The target is the DNA-binding domain-containing protein annotated as a methylated-DNA-[protein]-cysteine S-methyltransferase, from a Planctomycetota bacterium; the sequence here may be a single domain of it. Its binding site is a mostly helical surface, rich in glutamates and also exposing arginines and tryptophans. The binder is a nanobody of 125 residues. All structures and binding effects described here are computed, and none is measured.

Target sequence: MASTRAAEVAEVLWELKRAGKVATYTAIARRAGFSAGANGRAMKACLKTIRRDWPHLQWWRAISDDKTVKAGGEQEGHLKEIGIEPSGDPQDGRASLIVEDEAVMNWEAAEETEAAELG

Starting nanobody: QVQLVESGGGSVQAGGSLRLSCAASGSVPFIKVFGWFRQAPGKEREGVAALITSDGTTYYANSVKGRFTVSLDNAKNTVYLQMNSLKPEDTALYYCAARFLNTPGYLNPDRYMYWGQGTQVTVSA

Modelled complex:
Amino acid sequence: MASTRAAEVAEVLWELKRAGKVATYTAIARRAGFSAGANGRAMKACLKTIRRDWPHLQWWRAISDDKTVKAGGEQEGHLKEIGIEPSGDPQDGRASLIVEDEAVMNWEAAEETEAAELG
Amino acid sequence: QVQLVESGGGSVQAGGSLRLSCAASGSVPFIKVFGWFRQAPGKEREGVAALITSDGTTYYANSVKGRFTVSLDNAKNTVYLQMNSLKPEDTALYYCAARFLNTPGYLNPDRYMYWGQGTQVTVSA
Repeated sequence: MASTRAAEVAEVLWELKRAGKVATYTAIARRAGFSAGANGRAMKACLKTIRRDWPHLQWWRAISDDKTVKAGGEQEGHLKEIGIEPSGDPQDGRASLIVEDEAVMNWEAAEETEAAELG
Repeated sequence: QVQLVESGGGSVQAGGSLRLSCAASGSVPFIKVFGWFRQAPGKEREGVAALITSDGTTYYANSVKGRFTVSLDNAKNTVYLQMNSLKPEDTALYYCAARFLNTPGYLNPDRYMYWGQGTQVTVSA
């Protein structure tokens, strides 16, 4: 059964998909109204639930705060498809990502535009 | 994992009233905001009304303020749109929508993840 946190994270992932952006665990948790926990523990639990209950959402748009992924893993493959490439050689089985500012979700700018339009 | 089913649409003469219903099922306890939207032929989908489930706060488009009222029956998991003093300009396909987050953009259709099929409202002069 999906938790409230997982449902909120699922909607944040939906927002990311619509925008074509990624976001860190901390940023997603803040948007959803909770803390990602030590080493992203709470967020990792949410993502496990989302992969089970919302398989159509793009869980891989949630990236760890250190901007690393399992080298050669499923998430790395998805990120490459949208132009987010690893940099350098993997360390301890993890690849560092080159994440440009334009690839990172900015809810503040989007909401500012919407407020102006509503007037 | 939310299903929304609208009903109550129909034809009415200008000045008349209709009440639309939207029955929600599935992951209903997670819904933080319900929205009503409409789309007239050849126009963009636009926000009509929204309701925040936790405290009942409502928002309305300027074009419907004073004429339309959104409400929620928690026992039935059904949100309503009472439409009074209808005008031909209100003719449109009306949609119910739902969100899990309570963030700005209550009348912005791009902020809603779940949608119903729509119910037609036609107002004749």

Numbering runs sequentially along each chain, without an antibody numbering scheme.

In the starting model, the binder's CDR3 loop lies across the target's first helix, around E8, E11 and W14, and extends to target R18, R31, E111 and E114. CDR1 meets the beginning of that helix, while binder Q1 and Y114 touch target W54. Each candidate is made from the running best, initially this starting design, and all mutations are in the binder.

## Candidate 1

F30G, F100K and L101V together bring a large predicted decline in affinity from the running best. Binder F30 in CDR1 normally rests on target A2, S3, T4 and A7. In CDR3, F100 covers target A7 and E11, L101 fits against E8, E11 and V12, and both hydrogen-bond to E11 through the backbone. The variant cannot be placed reliably, so its contacts are unknown. Losing so much hydrophobic surface is a plausible cause, but no single mutation can be blamed.

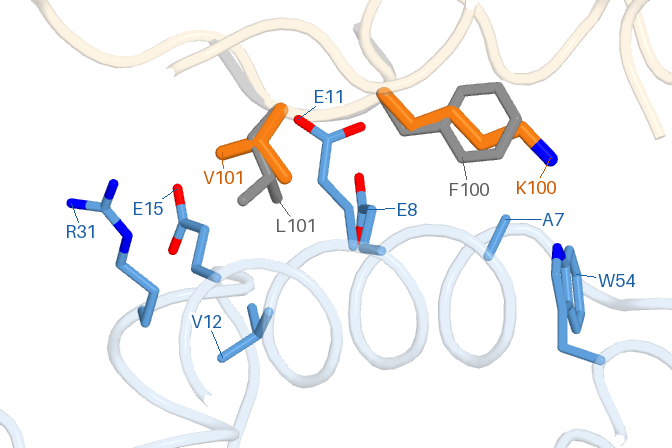
L101V and F100K are laid onto the earlier design's pose near target A7, E8, E11 and V12, with old side chains gray, new ones orange and target residues blue. Here and below, any dashes link polar atoms that lie close in one sampled model; the description keeps to bonds found in a majority of the models.

## Candidate 2

With L101A, T103G, G105N and D110Y, modelled binding moves sharply downward, and no dependable complex emerges. These CDR3 mutations shorten the leucine, remove the threonine that hydrogen-bonds to target R31, and neutralize the aspartate paired with target R18. They also put a side chain on a glycine that only grazes target E114. Both lost contacts and altered loop flexibility could contribute.

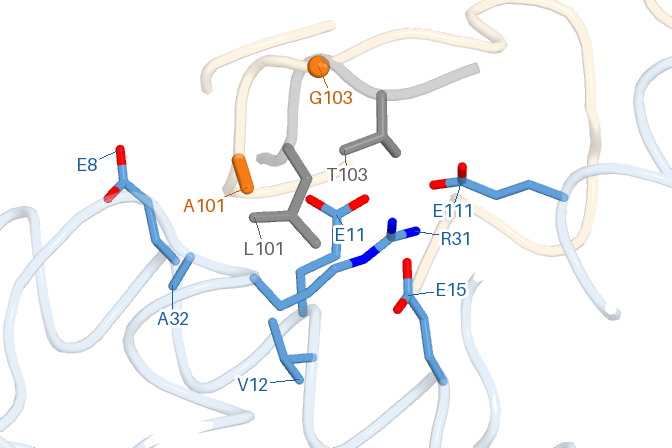
L101A and T103G are shown with target E8, E11, V12 and R31.

## Candidate 3

The F30W, F100N and N108V variant is predicted to be the weaker binder beside the running best. Its placement is uncertain. Tryptophan asks for more room near target T4, asparagine offers less surface to target A7 and E11, and valine cannot make the side-chain hydrogen bond that binder N108 offers target E114. Their effects cannot be separated.

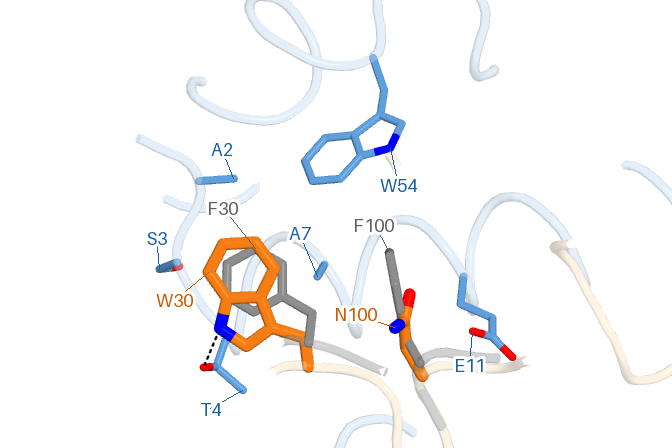
F30W and F100N are shown near target S3, T4, A7 and E11.

## Candidate 4

L101V, R111P and Y112D are expected to leave the nanobody far less able to bind, and the model settles on no clear arrangement. Valine branches nearer the backbone than leucine and may not reach target V12. Proline removes binder R111's salt bridge with target E114 and constrains CDR3. Binder Y112 only brushes target W14, but aspartate there brings negative charge toward an already acidic site.

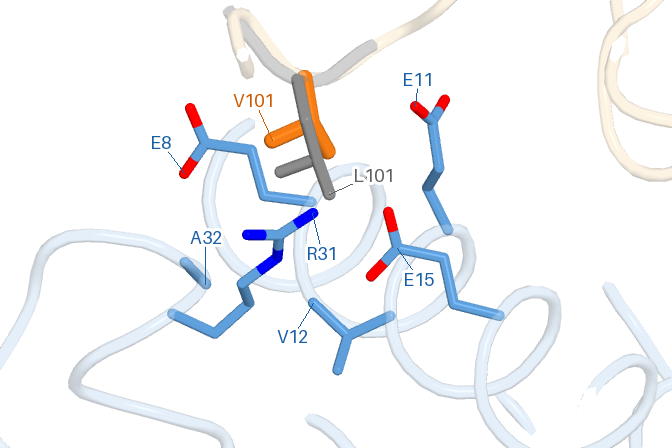
L101V is laid onto the earlier design's pose beside target E8, E11 and V12.

## Candidate 5

For K32Q with T103G, the predicted direction of binding is steeply downward. Binder K32 in CDR1 forms a salt bridge with target E8, which neutral glutamine cannot reproduce. Glycine, meanwhile, has no side chain to hold against target R31. With no trustworthy complex to inspect, either loss could be responsible, or both.

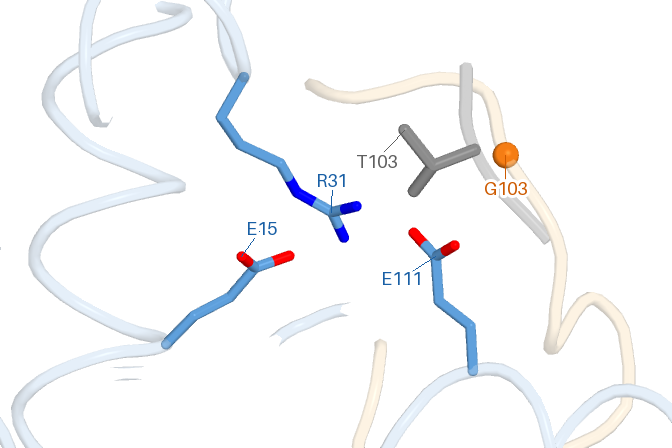
T103G is shown with target E15, R31 and E111.

## Candidate 6

For R99Y, we'd expect binding much weaker than the running best's. Binder R99 in CDR3 pairs with target E11, while also lying near the like-charged target R31. Tyrosine would relieve that repulsion but forfeit the salt bridge, and the variant finds no convincing placement. Because this mutation stands alone, the decline belongs to position 99. The likely lesson is that positive charge facing E11 outweighs the nearby repulsion, although the ring may also fit poorly.

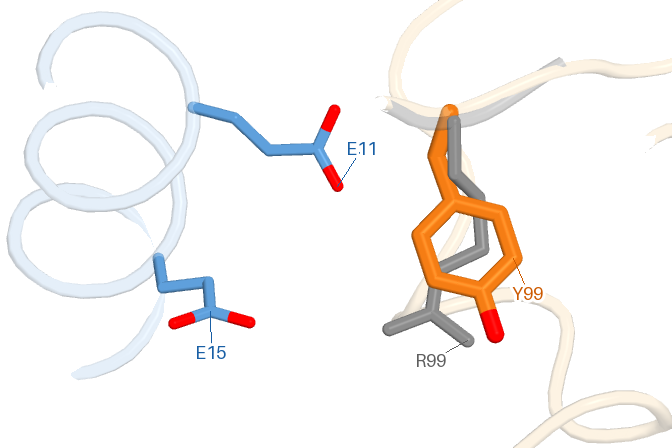
R99Y is laid onto the earlier design's pose near target E11 and E15.

## Candidate 7

S27H gives a predicted improvement in affinity over the running best. Neither serine nor histidine at this CDR1 position touches the target consistently, so the contacts do not explain the gain. S27H is carried forward.

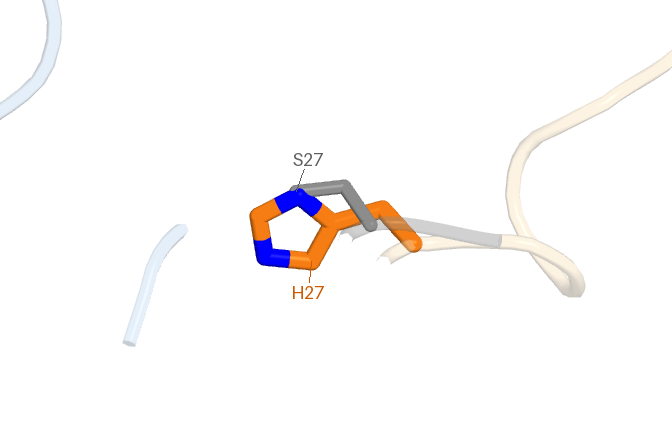
S27H is shown with no target residue close enough to be drawn.

## Candidate 8

After L101F, P104L and D110N, modelled binding falls far below the running best, with no reliable docking arrangement. Phenylalanine keeps position 101 hydrophobic, but its rigid ring may not fit among target E8, E11 and V12. Binder P104 only skims target E111, yet may help shape CDR3. Asparagine also gives up binder D110's salt bridge with target R18.

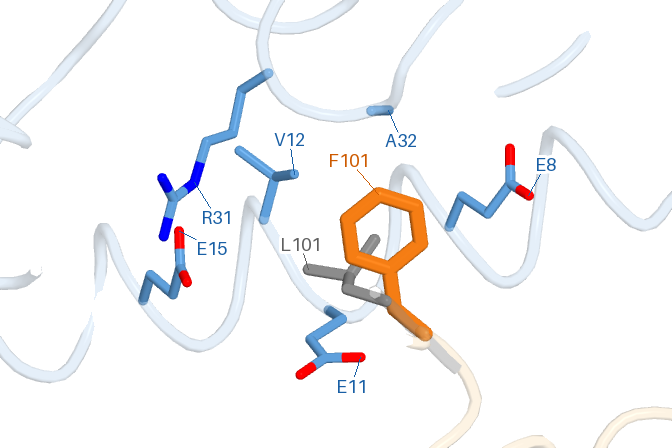
L101F is shown beside target E8, E11 and V12.

## Candidate 9

The T103R, N108K and R111K variant is predicted to bind more strongly than the running best. Like the threonine before it, binder R103 lies against target R31, and it now hydrogen-bonds to the backbone of target R30 and R31. A long side chain can reach backbone carbonyls even beside another positive charge.

Binder K108 still touches target E114 but loses the asparagine's hydrogen bond. K111 loses the salt bridge to E114, and binder D110 loses its pairing with target R18. The new backbone bonds and added positive charge may outweigh these losses, though credit belongs to the set. All three mutations are kept.

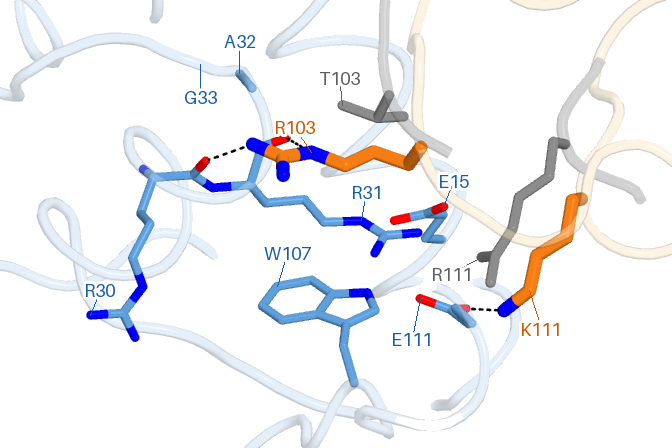
R111K and T103R are shown with target E15, R30, R31 and E111.

## Candidate 10

F100Y, L101G, K108S and Y112W are expected to leave the nanobody much less able to bind. Here the binder shifts on the target. Binder Y100 gains a hydrogen bond to target W54, but G101 keeps only its backbone bond to E11, losing the leucine's packing against E8, E11 and V12. Binder S108 gives up target E114 and just grazes E117, while W112, like the tyrosine, scarcely meets target W14.

Binder H27 reaches target W54, and R103 trades its backbone bonds at target R30 and R31 for salt bridges with E11 and E15. New contacts evidently need not mean a better interface; the lost leucine packing may matter more.

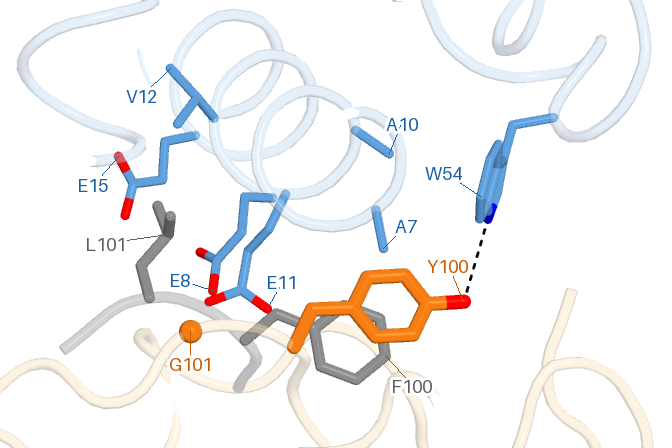
F100Y and L101G are shown near target A7, E8, E11, V12 and W54.

## Candidate 11

For F34V with F100H, the predicted direction of binding is upward. Binder H100 preserves the contact with target A7 and the backbone bond to E11, and also lies against E11. Histidine offers a flat ring with polar atoms, which may suit this acidic neighborhood. Position 34 in CDR1 has no persistent target contact before or after, but could act indirectly, and binder H27 now rests on target W54. Both mutations join the running best.

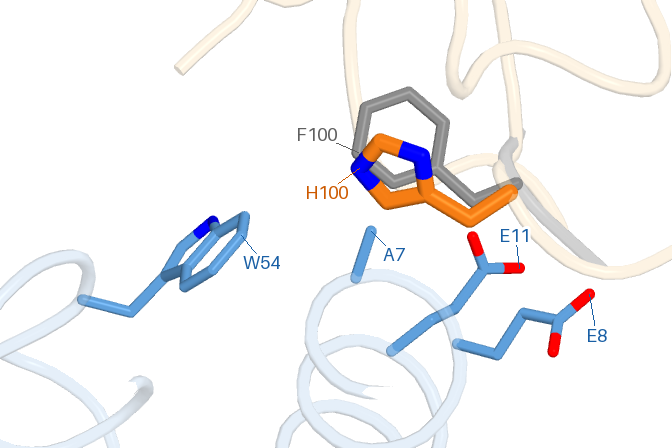
F100H is shown with target A7, E8, E11 and W54.

## Candidate 12

For L101F with D110V, we'd expect binding far weaker than the running best's, and the complex is too uncertain to read. Binder D110 by now makes only glancing contact with target W14 and R18, so there is no salt bridge to lose. Suspicion therefore falls on crowding by phenylalanine near target V12, although valine could disturb the loop.

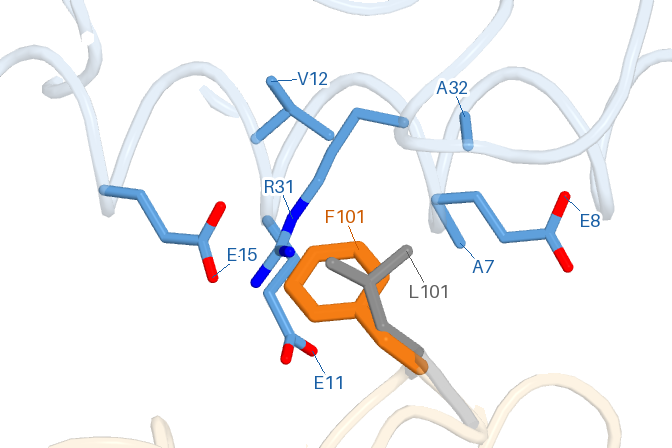
L101F is laid onto the earlier design's pose near target E8, E11 and V12.

## Candidate 13

K108V and M113W bring a large predicted decline in affinity, leaving no well-defined complex. In the running best, binder K108 forms a salt bridge with target E117, which valine cannot make. Binder M113 nestles against target E11 and W14, where a flexible methionine may fit more easily than a bulky tryptophan.

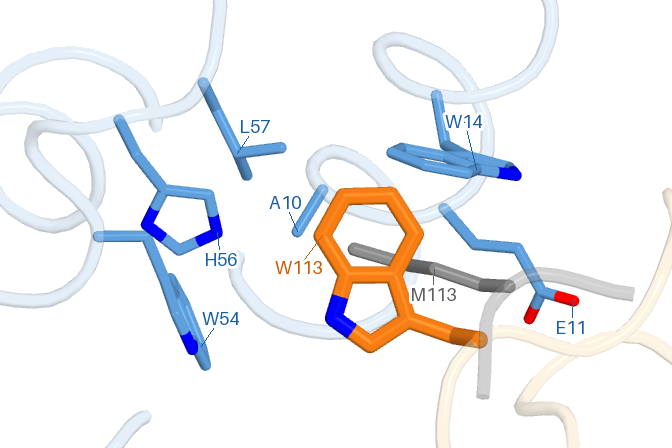
M113W is shown with target A10, E11, W14 and W54.

## Candidate 14

With L101S and R103S, modelled binding moves a long way downward, and the binder has no secure placement. Serine is too small and polar to replace leucine against target V12, and probably too short to reach the backbone of target R30 and R31 as arginine does. Two neighboring points of attachment are altered at once, so their shares are unknown.

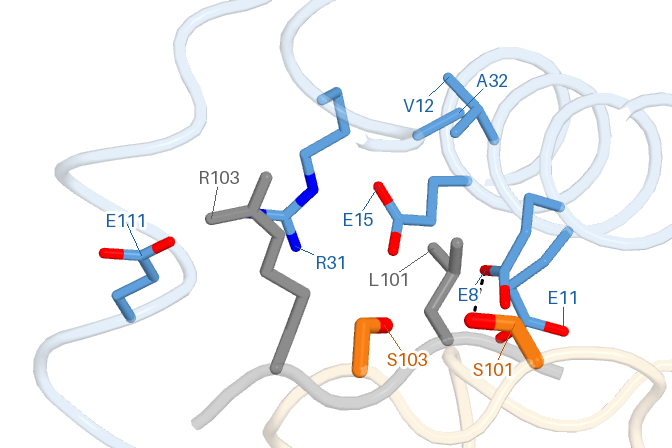
L101S and R103S are shown near target E8, E11, V12 and R31.

## Candidate 15

The P29A, F30A, D55S and D110R variant is predicted to be a stronger binder than the running best. Binder R110 replaces the aspartate's marginal contacts with a salt bridge to target E117 and a backbone hydrogen bond to R18. Binder A30 touches only target T4, giving up S3 and A7, so a large ring there appears dispensable in this setting. Positions 29 in CDR1 and 55 in CDR2 remain without lasting target contacts.

Elsewhere, binder H100 gains contact with target E8, and K111 pairs with target E114. Binder R99 no longer sits close to target R31, and P104 leaves target E111. Removing two aspartates and adding an arginine plausibly suits the acidic surface, but no mutation is isolated. All four are carried forward.

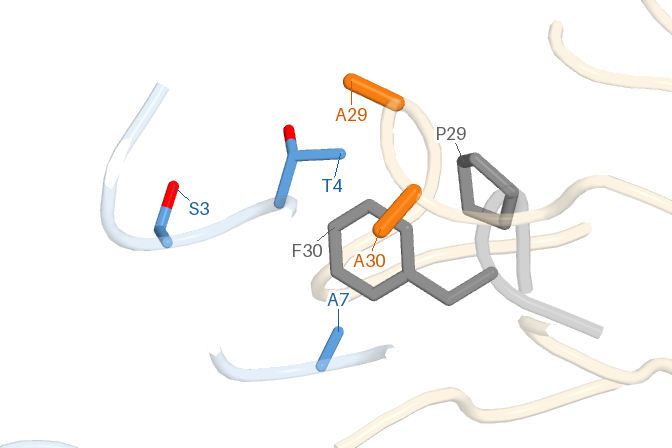
F30A and P29A are shown with target S3, T4 and A7.

## Candidate 16

R99K with R103K is expected to leave the nanobody about as able to bind as before. Binder K99 keeps the salt bridge with target E11, and K103 keeps both the packing against target R31 and the hydrogen bond to its backbone. Binder Q1 adds a hydrogen bond to target H56. A long, positive side chain seems sufficient at both positions. The running best retains its arginines.

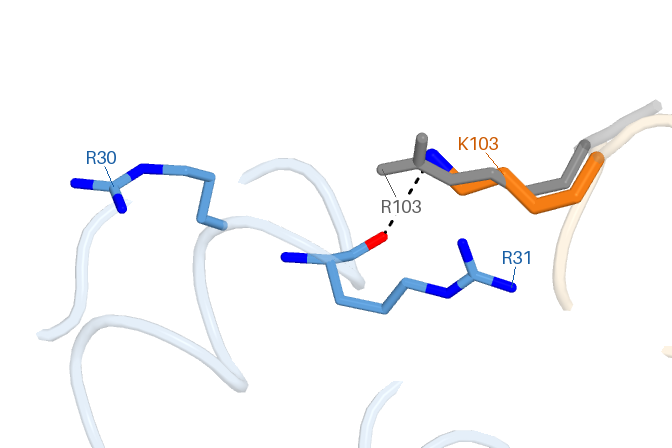
R103K is shown beside target R30 and R31.

## Candidate 17

For R103S alone, the predicted direction of binding is downward. Serine makes only faint contact with target R31 and E111, losing the packing and backbone hydrogen bond at R31. Binder R99 also loses its salt bridge with target E11. Since arginine and lysine both serve at position 103, their reach or charge probably helps hold CDR3 in place. The mutation is not kept.

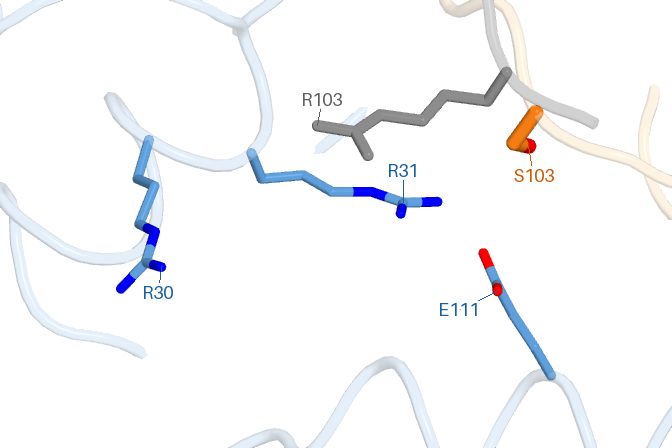
R103S is shown with target R30, R31 and E111.

## What the predictions favor

The best design overall is candidate 15, carrying S27H, P29A, F30A, F34V, D55S, F100H, T103R, N108K, D110R and R111K. It is predicted to bind far better than the start, with a confidently modelled interface.

Final nanobody: QVQLVESGGGSVQAGGSLRLSCAASGHVAAIKVVGWFRQAPGKEREGVAALITSSGTTYYANSVKGRFTVSLDNAKNTVYLQMNSLKPEDTALYYCAARHLNRPGYLKPRKYMYWGQGTQVTVSA

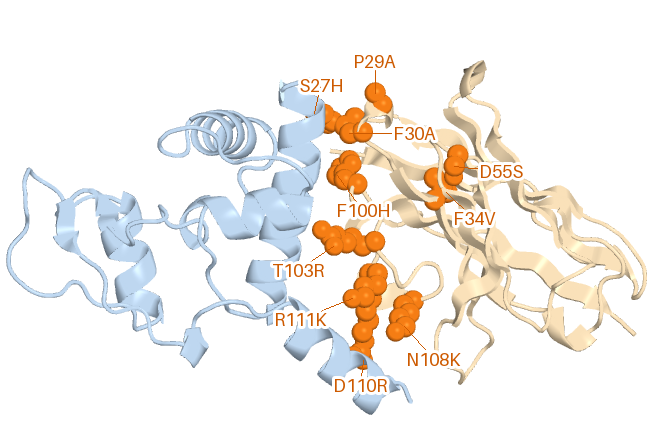
The whole final complex shows the target in pale blue and the binder in pale orange, with side chains that differ from the start as orange spheres.

The predictions favor a CDR3 centered on target E11. Binder position 99 needs a positive partner for it, with arginine or lysine serving where tyrosine does not. Histidine at 100 and leucine at 101 cover target A7, E8, E11 and V12 and hydrogen-bond to E11 through their backbones. Every candidate that replaces L101 fares far worse, though always alongside other mutations. Position 103 favors arginine or lysine reaching the backbone of target R31.

Around this center, the favored design pairs binder K32 with target E8, R110 with E117 and K111 with E114. Binder M113 lies against target W14, while Q1, H27 and Y114 meet target W54, and alanine suffices at binder position 30.

The predictions argue most directly against tyrosine at 99 and serine at 103. More tentatively, they discourage resizing L101, enlarging M113 or neutralizing K32. This target appears to want a closely fitting leucine surrounded by long, positive side chains that can reach its glutamates and exposed backbone.